# A nanobody against a bacterial anti-sigma factor antagonist

A tryptophan, the only one in the target chain, sits on a helix at the site this nanobody addresses. The target is a bacterial anti-sigma factor antagonist, and the site is mostly helical, with leucines, phenylalanines, a methionine, a few polar side chains and a glutamate on a loop. Every structure and binding outcome here is a computer prediction, not a measurement.

Target sequence: MGAILNTTAFVSDKVQTNGDISVIKVKGYLDATTSEELDSKIDEMLKAKHFNIIVDLHEVEYVSSMGWGVFLSKIRDVRMNDGDLKLARMQPDVYEVYRVLEFELFLKSYDTLAEAIAGFSRNGHAIS

Starting nanobody: QVQLVESGGGSVQAGGSLRLSCAASGNTDSIFRMGWFRQGPGKEREGVASILIYIGETYYTDSVKGRFTISQDNAKNTIYLQMNSLKPEDTAMYFCAGAQIVGRYEIRESDFDYWGRGTQVTVSS

This is the structural model for those sequences.
């Protein structure tokens, strides 16, 4: 079962960012094949200078190792361009893998899109 | 099933260099971190260096910082350990290891699921 990708660019009136926040909505399974499609879509966005990315996983039932690898592989590029790649609305089974394999060390996750959007607040303060 | 095969070990005089390679085969997509461990005569196995395969960030134990460099090939199936300015205390069996978790920045043996058979490095005075 493949994934269906849908992209929405939007600007939040309540969040200051480097640019528009792009939301990639994914549905179904992120297996080896559909993960390659997602990888290509994100690369298109990076070439278009969209570095503030939310991947909405609300309708995603499964993420393969390749799928997690796609997310991890983009982190340095987006952050070097003052952006981020954030995950939102993981289903319980997907979230369990996220926690067990300790992906939270590198991939930020949020329960809602509003929280993920708010995570792009440009705040220069370091937490000590 | 994942198989890790080390190569490049040998004997060298202090101050010299060696480059180790570790080739991974099998279902390697599930490996998110690879690293090098070593076990010297009469010592416990200790972490040397690791690399996060998809992210590319590297970590080193203090005793090798500035002298050793871990890297990976473009296909992410092979990692390398470039060992420069070798010292007699670097003498050890060097093991390649792979982990299914991303884990901490630290090089912790218990995080690694797959192990090679090791390659001997001997550094003489």
């Amino acid at each position: 079962m493949g994934a269906i990708l849908n992209t929405t660019a939007f600007v939040s009136d309540k969040v200051q960012t480097n640019g528009d926040i792009s939301v990639i909505k994914v549905k179904g399974y992120l297996d080896a094949t559909t993960s390659e499609e997602l990888d290509s879509k994100i690369d298109e966005m990076l070439k278009a200078k969209h570095f503030n990315i939310i991947v909405d996983l609300h309708e995603v039932e499964y993420v393969s190792s390749m799928g997690w690898g796609v997310f991890l592989s983009k982190i340095r590029d987006v952050r070097m361009n003052d952006g981020d790649l954030k995950l939102a609305r993981m289903q319980p089974d997907v979230y369990e893998v996220y926690r067990v394999l300790e992906f939270e060390l590198f991939l930020k996750s949020y329960d809602t899109l509003a929280e993920a959007i708010a995570g792009f607040s440009r705040n220069g303060h370091a937490i000590s | 099933q994942v198989q890790l095969v080390e190569s490049g070990g040998g004997s060298v005089q202090a101050g010299g260099s060696l480059r180790l390679s570790c080739a991974a085969s099998g279902n390697t997509d599930s490996i998110f971190r690879m690293g090098w461990f070593r076990q010297g005569p009469g010592k416990e196995r200790e972490g040397v260096a690791s690399i996060l395969i998809y992210i590319g960030e590297t970590y080193y134990t203090d005793s090798v910082k500035g002298r050793f460099t871990i890297s990976q090939d473009n296909a992410k199936n092979t990692i390398y350990l470039q060992m420069n300015s070798l010292k007699p205390e670097d003498t050890a069996m060097y093991f390649c290891a792979g982990a299914q978790i991303v884990g901490r920045y630290e090089i912790r043996e218990s995080d690694f699921d797959y192990w090679g058979r090791g390659t001997q490095v001997t550094v003489s005075s």

Residues are numbered sequentially along each chain, without an antibody numbering scheme. At the start, the binder's CDR1 lies against target Ser65, Met66, Trp68, Leu72 and Phe103. CDR2 covers target Gly69, Leu72 and Phe106. CDR3 meets target Leu101, Glu102, Phe103 and Phe106, and the binder's Val102 makes a backbone-to-backbone hydrogen bond with Leu101.

Each mutant carries one substitution and is compared with the baseline, meaning the best design up to that point.

## CDR3 beside the glutamate loop

The first mutant changes binder Gly103 to Arg, and the bottom line is much poorer predicted binding. The glycine, in CDR3, only grazes target Leu101, Glu102, Leu105 and Phe106. An arginine looks like a reasonable partner for Glu102, yet the mutant has no reliable placement on the target. The likely reading is that a long side chain does not fit here, or that the loop needs the backbone freedom of glycine.

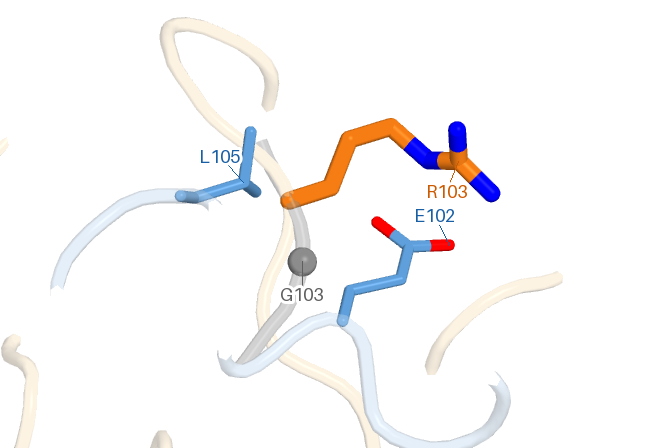
Binder Gly103 to Arg, laid onto the earlier design's pose near target Glu102 and Leu105, with the old side chain gray, the new one orange and target residues blue. Dashes in these pictures mark polar contacts in a single prediction; the text follows the consensus of the predictions, so the two can differ.

Carrying Ile101 to Phe, the binder is severely impaired in modelled binding. The isoleucine, also in CDR3, rests against target Leu101 and Glu102. Phenylalanine keeps the position hydrophobic, but no trustworthy complex emerges, so there are no new contacts to inspect. A broad, rigid ring may be the wrong shape for this spot. The starting design remains the baseline.

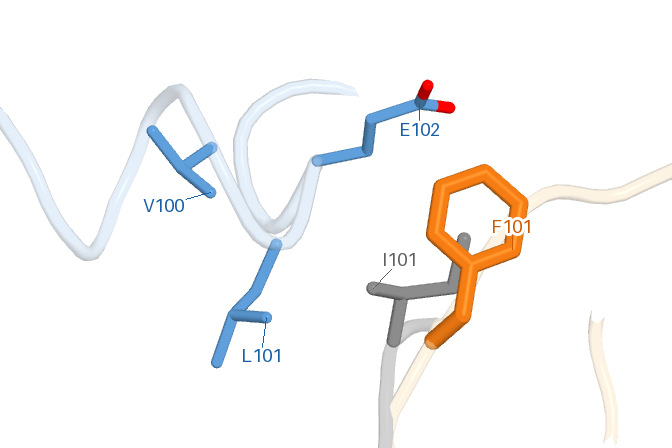
Binder Ile101 to Phe, shown with target Val100, Leu101 and Glu102.

## CDR1 and CDR2 along the tryptophan helix

When Phe32 to Ile is introduced, the predicted complex is far weaker. This CDR1 phenylalanine lies against target Ser65, Trp68, Leu72 and Phe103, bridging the tryptophan helix and the segment beyond the glutamate loop. With isoleucine, the binder no longer settles into a dependable pose. A shorter, branched side chain probably cannot span that distance or offer a flat face to the target's aromatic residues.

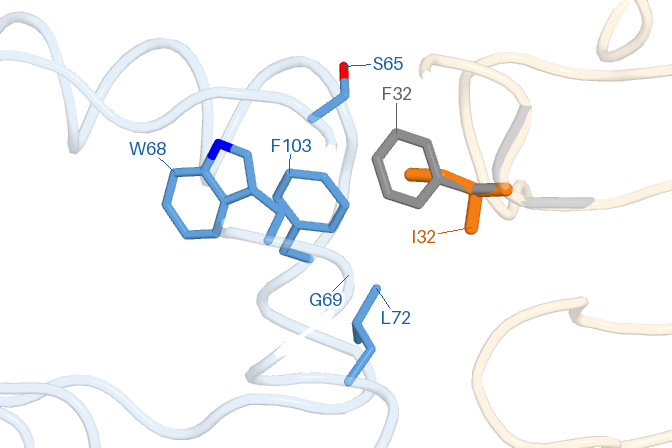
Binder Phe32 to Ile, laid onto the earlier design's pose among target Ser65, Trp68, Gly69, Leu72 and Phe103.

For Gly56 to Asp, the result is poorer predicted binding. The CDR2 glycine makes only glancing contact with target Arg76. Aspartate could in principle pair with that arginine, but the mutant's position on the target is uncertain and no such pair can be claimed. Glycine often permits turn geometries that other residues find costly, which may matter more here than a nearby opposite charge.

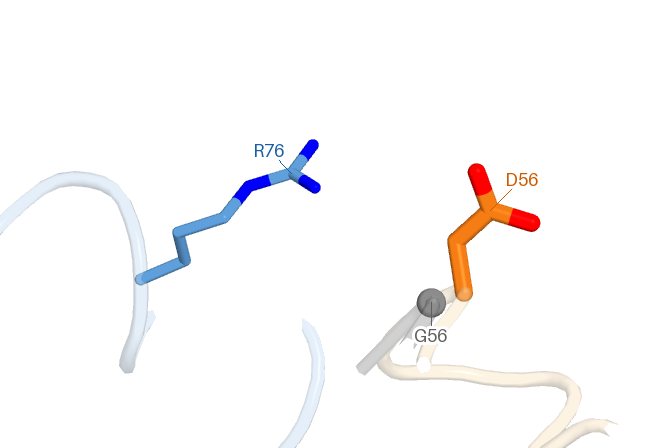
Binder Gly56 to Asp, shown with target Arg76.

With Asp29 to His, the binder is greatly improved in computed binding. The CDR1 aspartate lies against target Met66. Histidine keeps that contact and adds a hydrogen bond, involving backbone, to target Ser65. A largely neutral ring is plausibly a better neighbour for methionine than a carboxylate, which is costly to strip of water, and the hydrogen bond may help too. His29 is carried forward into the new baseline.

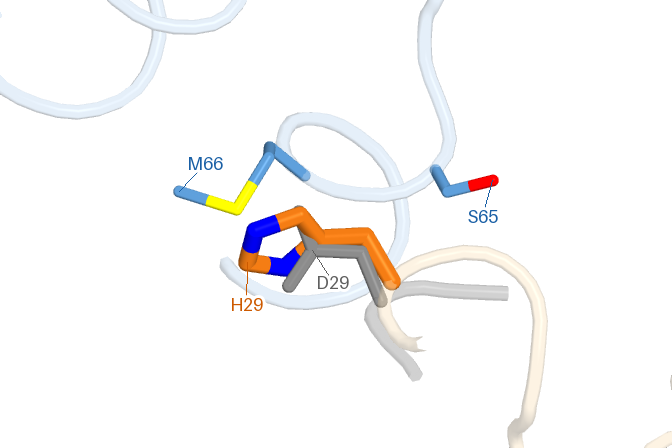
Binder Asp29 to His, shown with target Ser65 and Met66.

## CDR2 over Leu72 and Phe106

Once Tyr54 to Leu is introduced, the modelled complex is much weaker. The CDR2 tyrosine covers target Gly69 and Leu72, and a glycine in a helix leaves an open patch where a ring can lie close to the backbone. Leucine still reaches both residues, but the binder's neighbouring Ile55 loses its contact with Leu72. This suggests that leucine is an imperfect stand-in and that the loop sits differently around it.

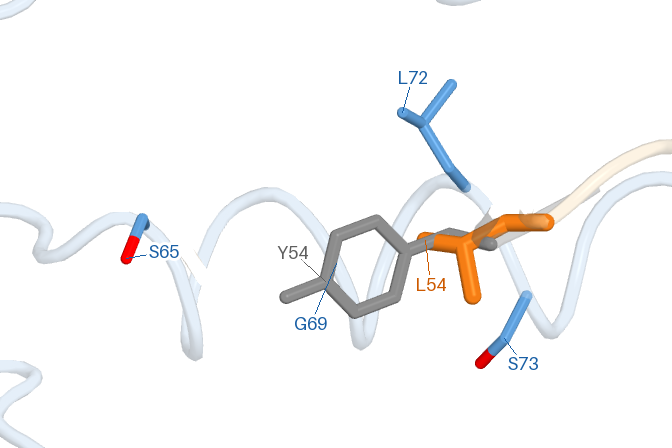
Binder Tyr54 to Leu, shown with target Ser65, Gly69, Leu72 and Ser73.

The verdict on Tyr54 to Phe is much poorer predicted binding. The ring still meets target Gly69 and Leu72, so the contacts do not explain the loss. Both replacements at this position lack the tyrosine hydroxyl, which points to a role for that group, although no hydrogen bond from it is identified. An aromatic ring alone appears insufficient, and Tyr54 stays.

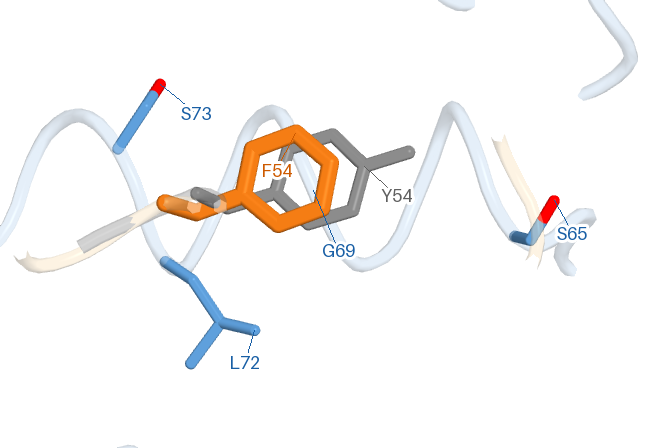
Binder Tyr54 to Phe, shown with target Ser65, Gly69, Leu72 and Ser73.

Bearing Tyr59 to Ile, the binder is expected to bind less well than the baseline. This CDR2 tyrosine just brushes target Phe106. Isoleucine makes no consistent contact with the target, while the binder's Glu57 comes to rest against Phe106. That new contact evidently does not compensate. The tyrosine may help enclose Phe106 or support the shape of its own loop.

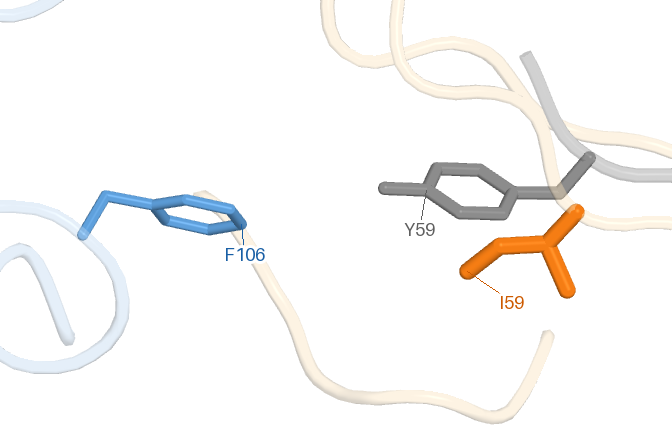
Binder Tyr59 to Ile, shown with target Phe106.

When Ile55 to Val is made, the computed complex is far weaker. The CDR2 isoleucine touches both target Leu72 and Phe106, whereas valine, one carbon smaller, keeps only Phe106. Elsewhere, binder Glu57 gains contact with Phe106, and binder Arg104 gains a hydrogen bond involving backbone with target Glu102. A snug hydrophobic fit at position 55 seems to be worth more than these additions. The baseline is still the His29 design.

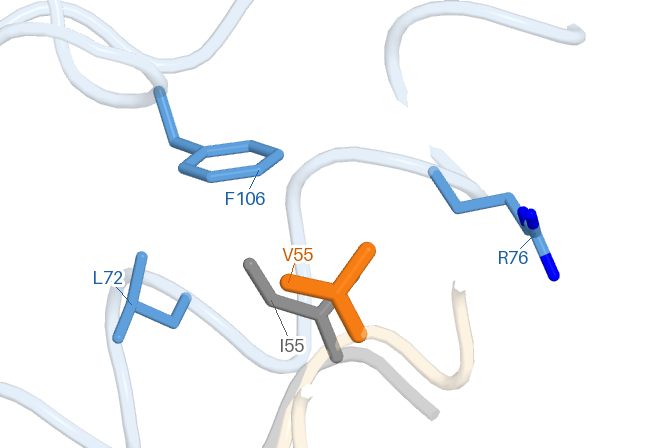
Binder Ile55 to Val, shown with target Leu72, Arg76 and Phe106.

## Around Glu102 and Phe103

The bottom line on Ile101 to Lys is improved predicted binding. Like the isoleucine, lysine lies against target Leu101 and Glu102, and it also forms a salt bridge with Glu102. Its hydrocarbon stem can supply the packing while its amino group meets the carboxylate. Set beside the phenylalanine mutant, this suggests that the position rewards a slender, flexible chain with a positive tip more than hydrophobic bulk. Lys101 joins His29 in the baseline.

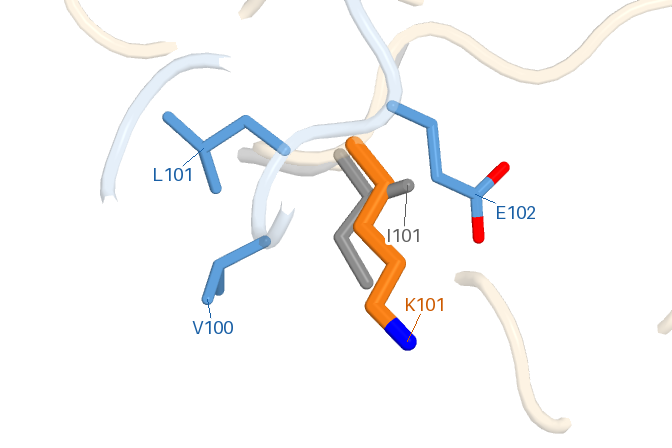
Binder Ile101 to Lys, shown with target Val100, Leu101 and Glu102.

Carrying Phe32 to His, the binder is strongly impaired in predicted binding. Histidine retains the contact with target Phe103 but gives up Ser65, Trp68 and Leu72. Its ring is flat, but smaller and more polar than that of phenylalanine. Taken with the isoleucine mutant, this implies that position 32 needs size, flatness and nonpolar character together.

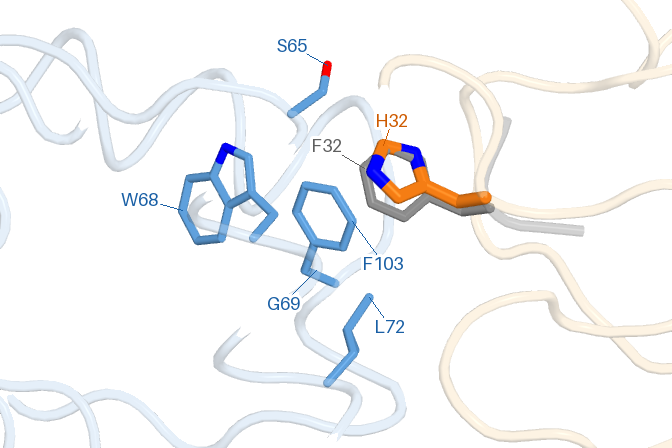
Binder Phe32 to His, shown with target Ser65, Trp68, Gly69, Leu72 and Phe103.

## The rim near Phe106 and Ser65

With Glu57 to Lys in place, the modelled complex is weaker. The CDR2 glutamate only skims target Phe106, and lysine has no lasting contact with the target. So small a change in contacts says little about the cause. The charge reversal may disturb the loop or the local electrostatics, and here the lysine finds no acidic partner on the target.

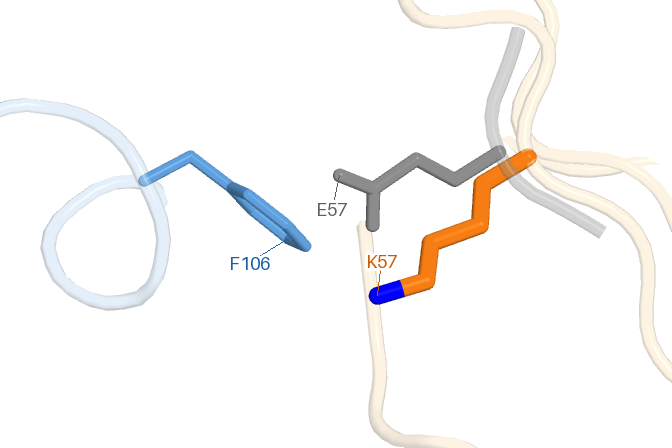
Binder Glu57 to Lys, shown with target Phe106.

For Ser30 to His, predicted binding is essentially unaffected. Serine and histidine at this CDR1 position both make only marginal contact with target Ser65. Although it is next to His29, position 30 seems too peripheral for the added ring to find anything useful. The baseline keeps its serine.

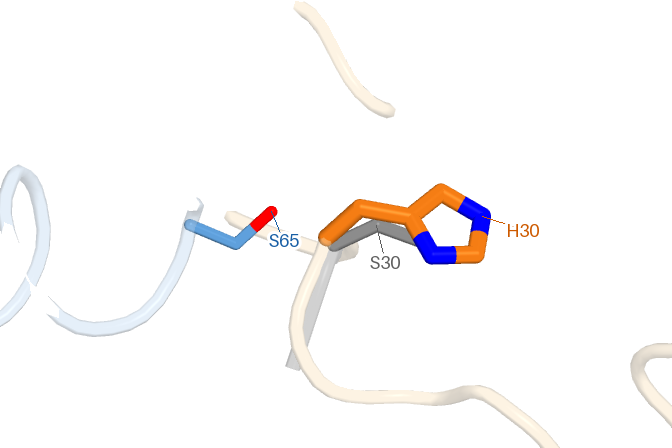
Binder Ser30 to His, shown with target Ser65.

## Between Leu72 and Phe106

Carrying Ile55 to Trp, the binder is badly impaired in computed binding. Where isoleucine fits against target Leu72 and Phe106, tryptophan leaves the binder without a credible docked position. The indole is probably too large for the space between them.

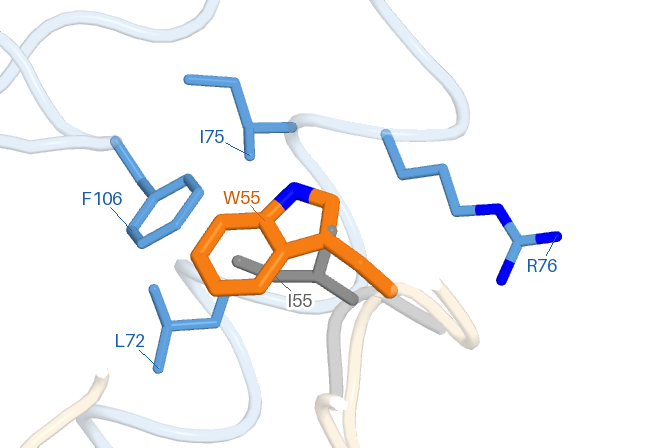
Binder Ile55 to Trp, shown with target Leu72, Ile75, Arg76 and Phe106.

When Ile55 to Val is introduced again, now on the baseline that includes Lys101, the predicted complex is weaker. This time valine retains both target Leu72 and Phe106, and the penalty is less severe than before. Loss of the Leu72 contact therefore cannot be the whole explanation. The reading that fits both valine mutants and the tryptophan is that isoleucine fills this space well, while valine underfills it and tryptophan overfills it.

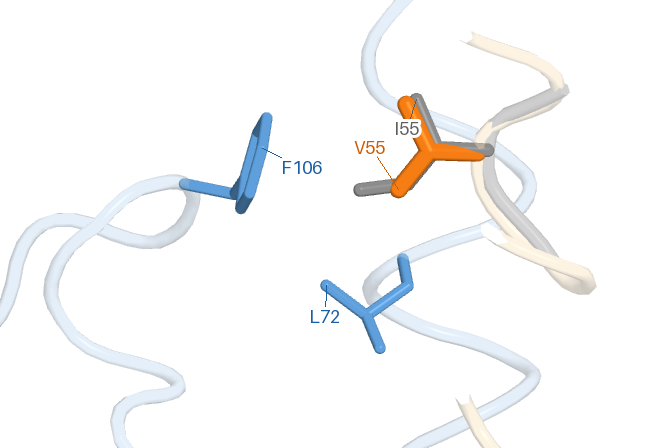
Binder Ile55 to Val, shown with target Leu72 and Phe106.

## The resulting complex

The best design overall carries Asp29 to His and Ile101 to Lys. It is predicted to bind far better than the starting nanobody, with moderate confidence in the modelled interface.

Final nanobody: QVQLVESGGGSVQAGGSLRLSCAASGNTHSIFRMGWFRQGPGKEREGVASILIYIGETYYTDSVKGRFTISQDNAKNTIYLQMNSLKPEDTAMYFCAGAQKVGRYEIRESDFDYWGRGTQVTVSS

In this complex the binder's Lys101 keeps its salt bridge to target Glu102, binder Val102 also lies against Glu102, and binder Arg104 meets target Phe106. His29 still rests on target Met66, but its hydrogen bond to Ser65 is not evident, so that bond is a doubtful explanation for the earlier gain.

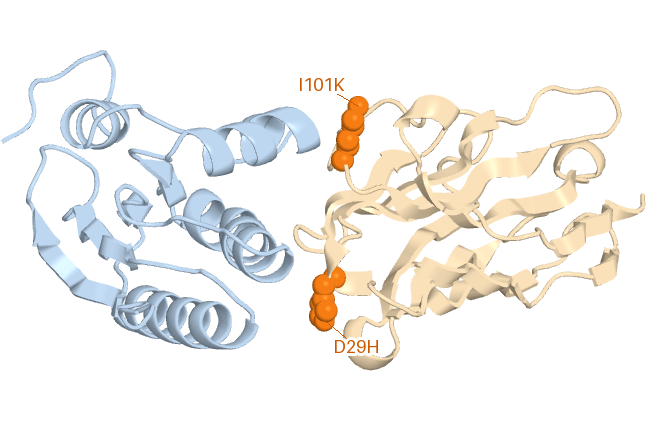
The whole final complex, with the target pale blue, the binder pale orange and the side chains that differ from the start as orange spheres.

## What this target wants from a binder

The predictions favor a closely fitted hydrophobic centre. The binder needs phenylalanine at position 32 against target Trp68, Leu72 and Phe103, tyrosine with its hydroxyl at 54 over Gly69 and Leu72, and isoleucine at 55 between Leu72 and Phe106. Binder Leu52 and Val102 add to the cover of Phe106, and Val102 supplies the backbone hydrogen bond to target Leu101, though neither was varied.

Around that centre, the predictions favor histidine over aspartate at binder position 29, beside target Met66, and lysine at 101, where it can both pack and pair with target Glu102. Position 30 tolerates histidine without benefit.

They disfavor smaller or more polar replacements for the binder's Phe32, loss of the Tyr54 hydroxyl, shrinking or enlarging Ile55, and phenylalanine at 101. Light contact does not make a position free to change: Glu57 and Tyr59 are best kept, as are Gly56 and Gly103, where charged side chains are predicted to weaken binding even with an opposite charge close by on the target.